# Nanobody edits against a Bacteroides pterin pyrophosphokinase

The target is 2-amino-4-hydroxy-6-hydroxymethyldihydropteridine pyrophosphokinase from unclassified Bacteroides, an enzyme of folate biosynthesis; the sequence used may be one domain of it. The binder is a nanobody of 126 residues. Structures and outcomes alike were computed, not measured: each edit's effect on binding was predicted by judging a modelled interface.

Target sequence: MHSCFICIGSNTYSEKNMELARKELQRFFPDIVFGKEVETKPLLFRKNLTPFHNQTGRFHSSQSSEEIKRTCKQIERQAGRMPEDKSKEIVKLDIDLVQYDDFILKPEDMQRPYMKG

Starting nanobody: QVQLVESGGGLVQAGGSLRLSCAASGNIRDYRIIGWYRQTPGSQRELVATIGYSPYNPAGNTNYVDSVKGRFTISGDNAKNTVYLQMSSLKPEDTAVYYCNLEQFNGGVVIVYNYWGQGTQVTVSS

The predicted pose of the binder on its target:
Amino acid sequence: MHSCFICIGSNTYSEKNMELARKELQRFFPDIVFGKEVETKPLLFRKNLTPFHNQTGRFHSSQSSEEIKRTCKQIERQAGRMPEDKSKEIVKLDIDLVQYDDFILKPEDMQRPYMKG
Amino acid sequence: QVQLVESGGGLVQAGGSLRLSCAASGNIRDYRIIGWYRQTPGSQRELVATIGYSPYNPAGNTNYVDSVKGRFTISGDNAKNTVYLQMSSLKPEDTAVYYCNLEQFNGGVVIVYNYWGQGTQVTVSS
Repeated sequence: MHSCFICIGSNTYSEKNMELARKELQRFFPDIVFGKEVETKPLLFRKNLTPFHNQTGRFHSSQSSEEIKRTCKQIERQAGRMPEDKSKEIVKLDIDLVQYDDFILKPEDMQRPYMKG
Repeated sequence: QVQLVESGGGLVQAGGSLRLSCAASGNIRDYRIIGWYRQTPGSQRELVATIGYSPYNPAGNTNYVDSVKGRFTISGDNAKNTVYLQMSSLKPEDTAVYYCNLEQFNGGVVIVYNYWGQGTQVTVSS
């Protein structure tokens, strides 16, 4: 079993997409503990100033980090990501594996204020 | 501070059952994962089962390693701050020291407060 830490974000249909993420993540990772959902200002965005909703999760899994990443991408696709979304700064749903055991995979995400509680 | 007190270990014949308890006292947070781990001499501690709580999953969400799935059940009683491991169909290879672990978190889940019990011996004889 591996200790896993994920970060969830959405700035578009965020109530619906955050709920979708929670339901699907719990189905795939049954012991997941979700942190407090917070609203944050977008960083480095110029075109879309809609606030983000962010939430963290911790769970244990016997899967590899690559298998977990694939599951996260599958859930993201359910939110309906479109090719043009990136250029419009639309984030329907992002789910990132940020830590896997002692390995920090996304160190910038670990430093964001909402990660500190 | 948090203290964990384990109980319920002992000697049991193969095919038998035991129920381990982990009673937590002190400042218990709403965001936490309680795990049962086991260790044999010369090996690292391995996770056996987990139960996770937060305001989004207050009833407790559980997970198991494959080797115990269907034989062991983790459950909790939040009124008593106690987590149980019901072990059934015990095998000699289940012989180990069993440890309770509490990981609890601030709301952002970045800071982890980690606590261990002292362990309880489980011995399964053939």

Binder residues are numbered sequentially along the chain, not by an antibody scheme.

The modelled site on the target combines a loop from Pro30 to Glu37, a strand from Gln55 to His60, and the chain's last residues, Tyr114 to Gly117. Phe5, Val33, Phe34 and Met115 make it greasy in places, while Arg22, Lys36, Arg58 and Lys116 add positive charge and Asp31 a negative one. In the starting nanobody, CDR1 and CDR2 mostly met the loop, and CDR3 lay along the strand and the tail.

Each step below made one edit to the current lead, which at first was the starting nanobody.

## Step 1: threonine 50 to tyrosine

Assessed for binding to the target, the tyrosine 50 variant was predicted to bind far less strongly than the current lead, which stayed unchanged. Thr50, in CDR2, had hydrogen-bonded to the target's Asp31. With tyrosine the model found no dependable placement, so there were no new contacts to read. The much larger side chain may not have fitted there.

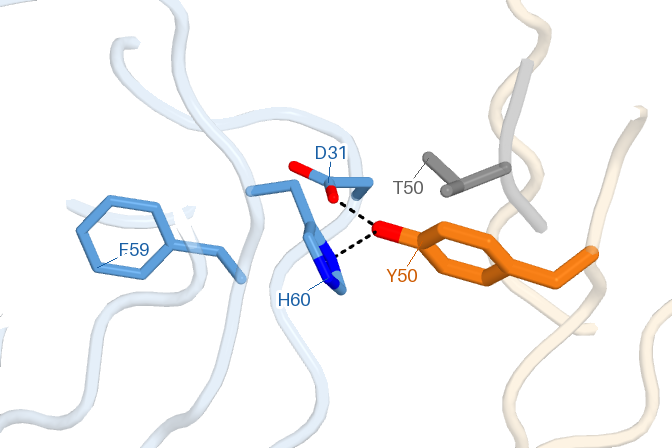
Threonine 50 to tyrosine near target residues Asp31, Phe59 and His60, with the old side chain gray, the new one orange and the target blue. Dashes in these pictures mark polar contacts in a single prediction; the text follows the consensus of the predictions, so the two can differ.

## Step 2: threonine 50 to asparagine

Relative to the current lead, this edit was predicted to weaken the association with the target greatly, and it was dropped. The starting point was again Thr50's hydrogen bond to Asp31, and again no reliable pose emerged. Asparagine is polar and only a little larger than threonine, so neither bulk nor lost polarity explains the result well.

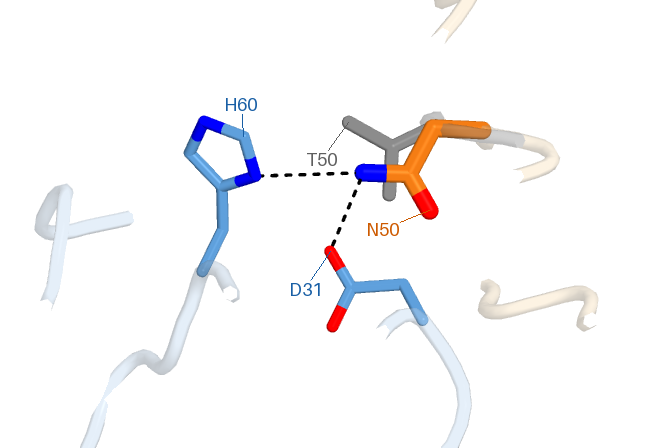
Threonine 50 to asparagine, with target residues Asp31 and His60.

## Step 3: tyrosine 56 to threonine

The computed verdict on this edit was detrimental, by a wide margin, and the current lead stood. Tyr56, in CDR2, had rested against the target's Arg22 and Phe34. The threonine variant gave no trustworthy placement. Threonine is small and has no aromatic ring, so it probably could not cover the same surface.

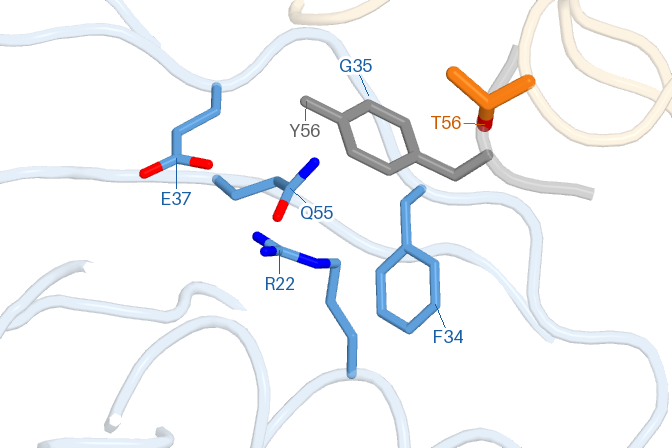
Tyrosine 56 to threonine, with target residues Arg22, Phe34, Gly35, Glu37 and Gln55.

## Step 4: phenylalanine 105 to histidine

This edit probably impairs binding, according to the prediction, and it was not kept. Phe105, in CDR3, had packed against the target's Val33 and Arg58. His105 kept Arg58 but lost Val33, while the binder's Val112 gained contact with Arg58. Histidine is more polar than phenylalanine, which may suit a greasy neighbor like Val33 less well.

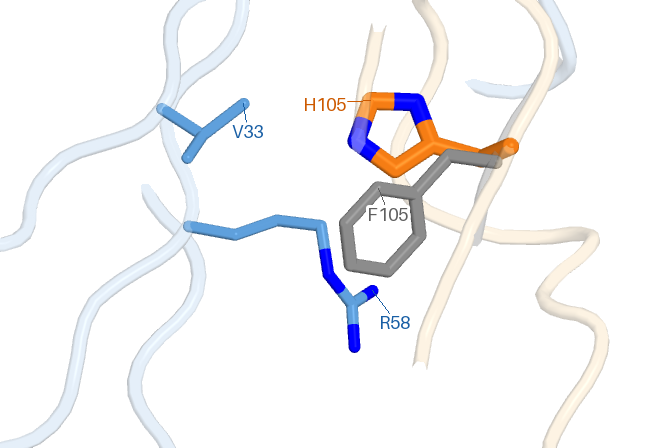
Phenylalanine 105 to histidine, with target residues Val33 and Arg58.

## Step 5: asparagine 57 to glycine

This edit seemed to leave predicted affinity intact, and the current lead was retained. Asn57, in CDR2, had only grazed the target's Ile32, Val33 and Phe34, and Gly57 held no lasting contact. Nearby, Ser54 gained packing on Val33, and Tyr56 on Gly35 and Lys36, while Val110 lost its backbone pairing with Met115. A side chain contributing so little was probably cheap to remove.

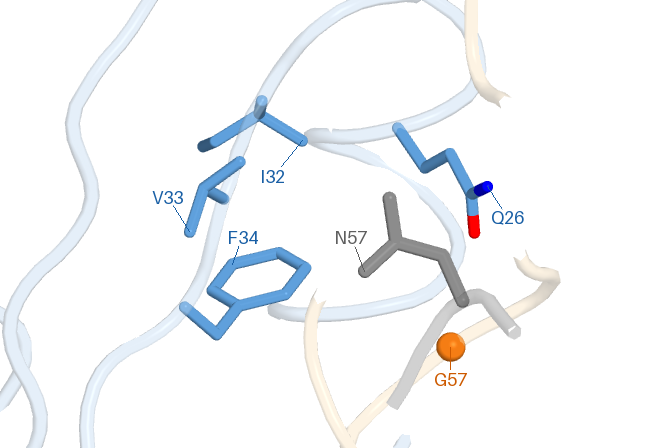
Asparagine 57 to glycine, with target residues Gln26, Ile32, Val33 and Phe34.

## Step 6: threonine 50 to arginine

The arginine 50 mutation was predicted to compromise affinity for the target, and it was set aside. Thr50's hydrogen bond to Asp31 disappeared. Arg50 instead packed on and hydrogen-bonded to His60, and came close to the target's Arg58. Two positive charges near each other repel, which may have outweighed the new contacts, including a hydrogen bond from Tyr56 to the backbone of Glu37.

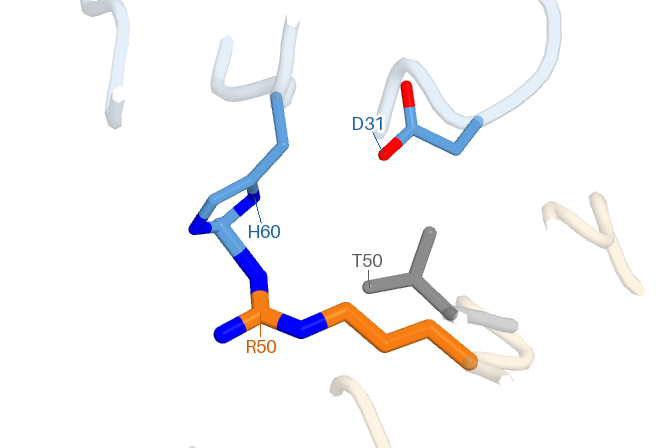
Threonine 50 to arginine, with target residues Asp31 and His60.

## Step 7: serine 54 to glycine

Assessed for binding to the target, the glycine 54 variant was predicted to bind more strongly than the current lead, and it became the new one. The gain came despite a loss: Ser54, in CDR2, had hydrogen-bonded to the backbone of Phe34, whereas Gly54 only brushed Val33. Elsewhere, the binder's Tyr31 gained packing on Val33, Asn63 packed on Pro30, and Glu103 hydrogen-bonded to His60, though Val110 lost its backbone pairing with Met115. The smaller residue may have let the surrounding contacts settle better.

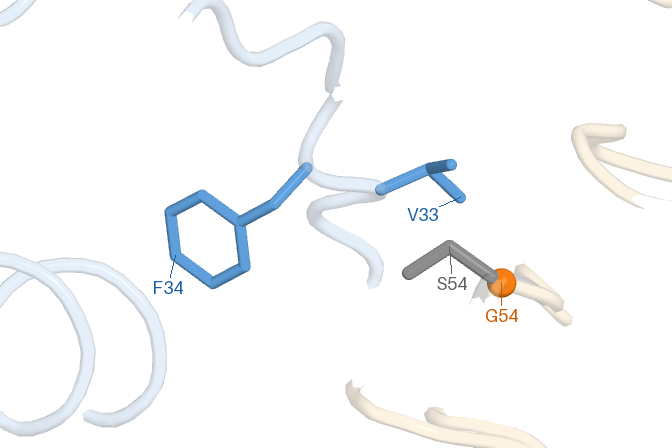
Serine 54 to glycine, with target residues Val33 and Phe34.

## Step 8: threonine 50 to lysine

Relative to the current lead, this edit was predicted to weaken the association with the target greatly, so glycine 54 remained the last edit carried. On paper Lys50 looked well placed, with a salt bridge to Asp31 plus packing and a hydrogen bond to His60. But Ile33 lost His60, Asn57 lost its hydrogen bond to Gln26, and Asn63 lost Pro30. The long side chain may have disturbed its neighbors more than its charge repaid.

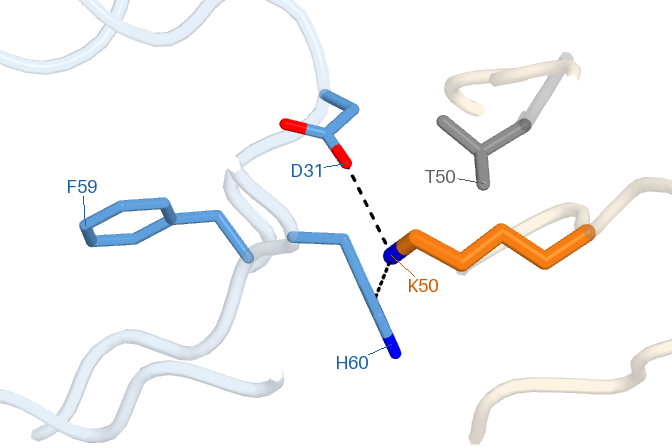
Threonine 50 to lysine, with target residues Asp31, Phe59 and His60.

## Step 9: valine 112 to alanine

The computed verdict on this edit was inconsequential, and the current lead was kept. Val112, in CDR3, had packed against the target's Arg58; the smaller Ala112 held no steady contact. Val109 gained Gly35, while hydrogen bonds from Asn57 to Gln26 and from Glu103 to His60 were lost. The Val112 contact was probably a minor one.

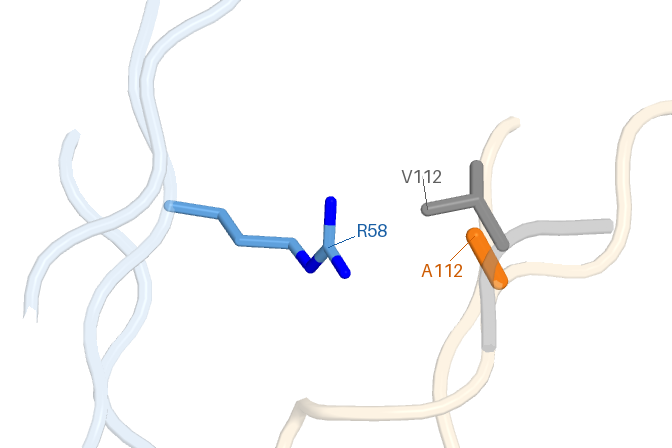
Valine 112 to alanine, with target residue Arg58.

## Step 10: valine 110 to aspartate

This edit probably impairs binding severely, by the prediction, and it was rejected. Val110, in CDR3, had packed among the target's Phe5, Met110 and Met115, and its backbone had hydrogen-bonded to Arg58. Asp110 kept only a faint touch on Met110. A charged side chain is likely a poor match for such greasy surroundings.

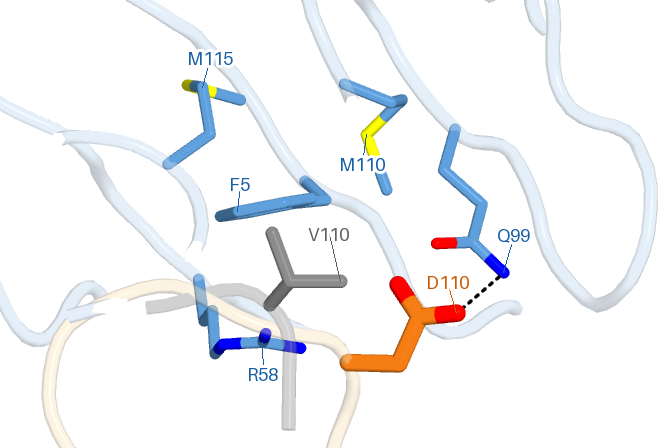
Valine 110 to aspartate, with target residues Phe5, Arg58, Gln99, Met110 and Met115.

## Step 11: valine 112 to proline

This edit seemed to diminish predicted affinity sharply, and the current lead stood. Packing on Arg58 shrank to a slight touch. Alanine had lost that contact at no predicted cost, so its loss is unlikely to be the cause here. Proline's ring restricts the backbone, which may have mattered more, but the contacts do not settle it: Asn57 gained Val33 and Phe34 while losing Gln26.

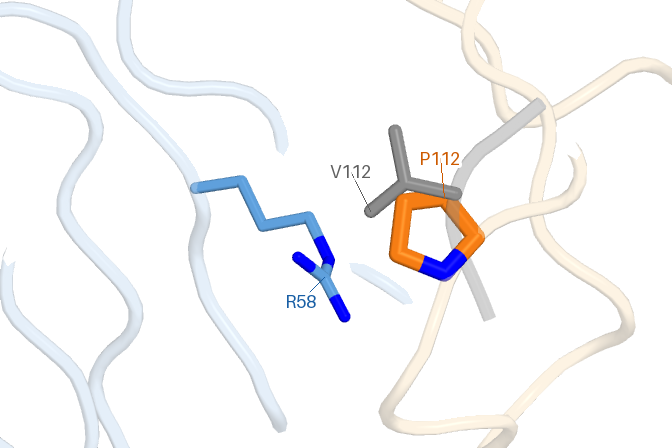
Valine 112 to proline, with target residue Arg58.

## Step 12: tyrosine 31 to tryptophan

The tryptophan 31 mutation was predicted to compromise affinity for the target, and it was not adopted. Tyr31, in CDR1, had packed on Val33, Phe34 and Gly35. Trp31 packed on Val33 and Lys36 and hydrogen-bonded to the backbone of Phe34. Both residues are aromatic, so the larger size of tryptophan may be what fitted less well.

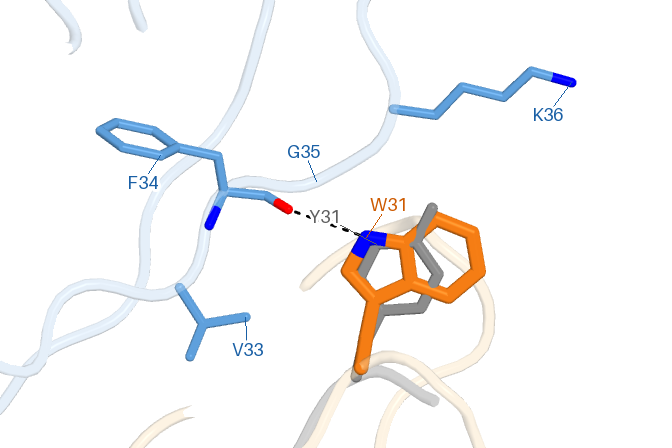
Tyrosine 31 to tryptophan, with target residues Val33, Phe34, Gly35 and Lys36.

## Step 13: tyrosine 56 to glutamate

Assessed for binding to the target, the glutamate 56 variant was predicted to bind less strongly than the current lead, which stayed in place. Tyr56 had packed on Arg22, Phe34 and Gln55. Glu56 formed a salt bridge with Arg22 and a hydrogen bond to Gln55, but lost Phe34. The new charge pairing probably did not make up for the missing aromatic ring.

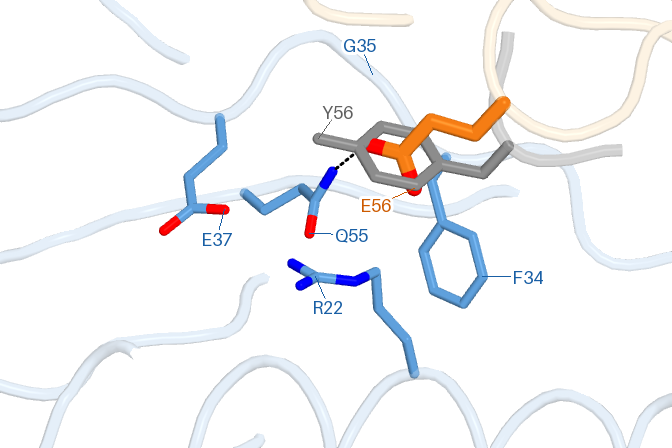
Tyrosine 56 to glutamate, with target residues Arg22, Phe34, Gly35, Glu37 and Gln55.

## Step 14: asparagine 114 to aspartate

Relative to the current lead, this edit was predicted to weaken the association with the target, and it was discarded. Residue 114, in CDR3, had no steady target contact before or after. The one recorded change was the loss of the hydrogen bond between Val110's backbone and Arg58, which does not clearly explain the result.

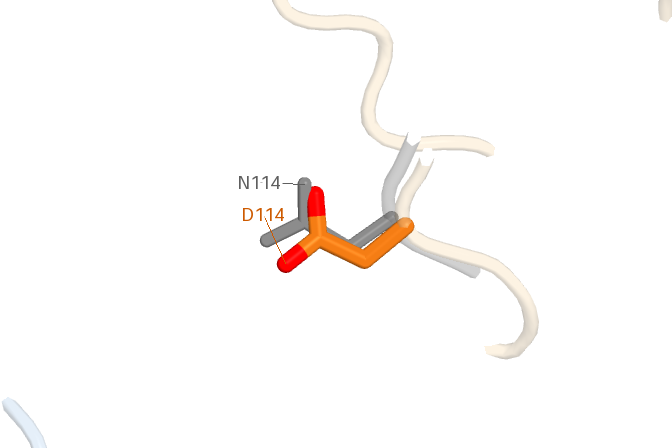
Asparagine 114 to aspartate, with no target residue close enough to be drawn.

## Step 15: glycine 107 to aspartate

The computed verdict on this edit was beneficial, and the variant became the current lead, carrying glycine 54 and aspartate 107. In CDR3, the backbone pairing of residue 107 with Lys36 was unchanged. Val109 gained Gly35 and Ile111 gained Gly117, while Asn57 lost Gln26. The new side chain made no listed contact of its own, though its negative charge may favor the neighborhood of the positive Lys36.

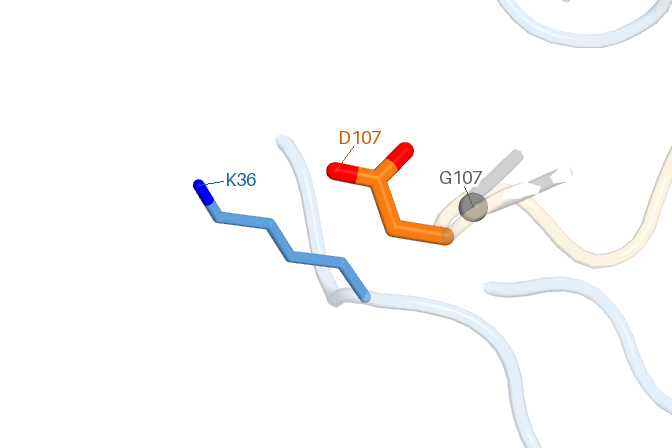
Glycine 107 to aspartate, with target residue Lys36.

## Step 16: glycine 108 to asparagine

This edit probably improves binding, by the prediction, and it was carried forward. The backbone of residue 108, in CDR3, kept its hydrogen bond to Thr56. The Asn108 side chain added hydrogen bonds to the backbone of Tyr114 and Lys116, which glycine has no side chain to make. Val109 also gained Thr56 and Gly57, although Phe105 lost Val33.

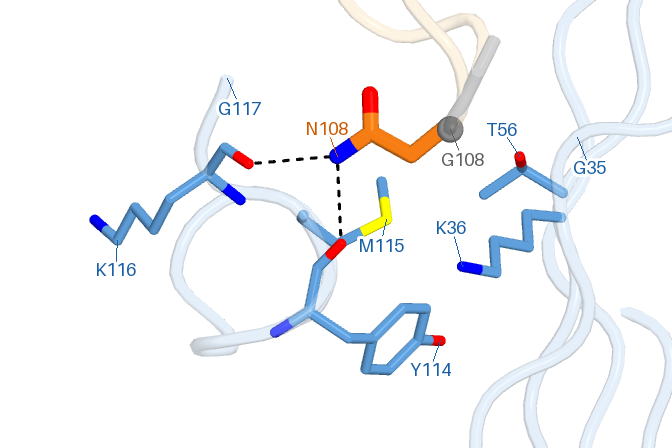
Glycine 108 to asparagine, with target residues Gly35, Lys36, Thr56, Tyr114, Met115, Lys116 and Gly117.

## The best design

The overall best design was the one from step 16, combining glycine 54, aspartate 107 and asparagine 108. It was predicted to bind far better than the starting nanobody.

Final nanobody: QVQLVESGGGLVQAGGSLRLSCAASGNIRDYRIIGWYRQTPGSQRELVATIGYGPYNPAGNTNYVDSVKGRFTISGDNAKNTVYLQMSSLKPEDTAVYYCNLEQFNDNVVIVYNYWGQGTQVTVSS

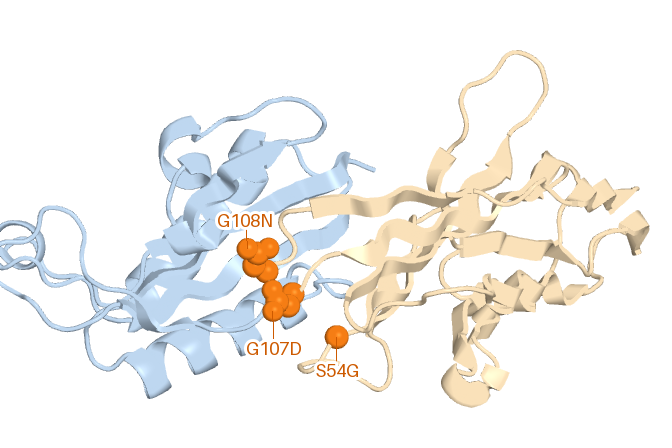
The whole final complex, with the target pale blue, the binder pale orange and the side chains that differ from the start shown as orange spheres.

## What this target wants from a binder

The predictions favor an aromatic CDR face against the target's loop. Tyrosine suited position 56 better than threonine or glutamate, even though glutamate paired with Arg22. At position 31 tyrosine was preferred to the bulkier tryptophan, and at 105 phenylalanine to histidine.

Position 50 is best left as threonine beside Asp31: tyrosine, asparagine, arginine and lysine all fared worse, and no single property explains all four. Position 54 favored glycine over serine.

In CDR3, position 110 calls for a greasy side chain against Phe5 and Met115, and a charge there is best avoided. Aspartate at 107 and asparagine at 108 each helped when added alone to the lead of the time, with the clearest reason at 108, where the side chain reaches the backbone of the target's tail. Position 112 tolerated alanine but not proline, and aspartate at 114 is best avoided, for reasons the contacts leave open. Asparagine 57 could become glycine at little predicted cost in the starting nanobody, though this was not retested in the final one.

The broader lesson is that a new salt bridge or hydrogen bond does not guarantee a better prediction. What it displaces matters as much.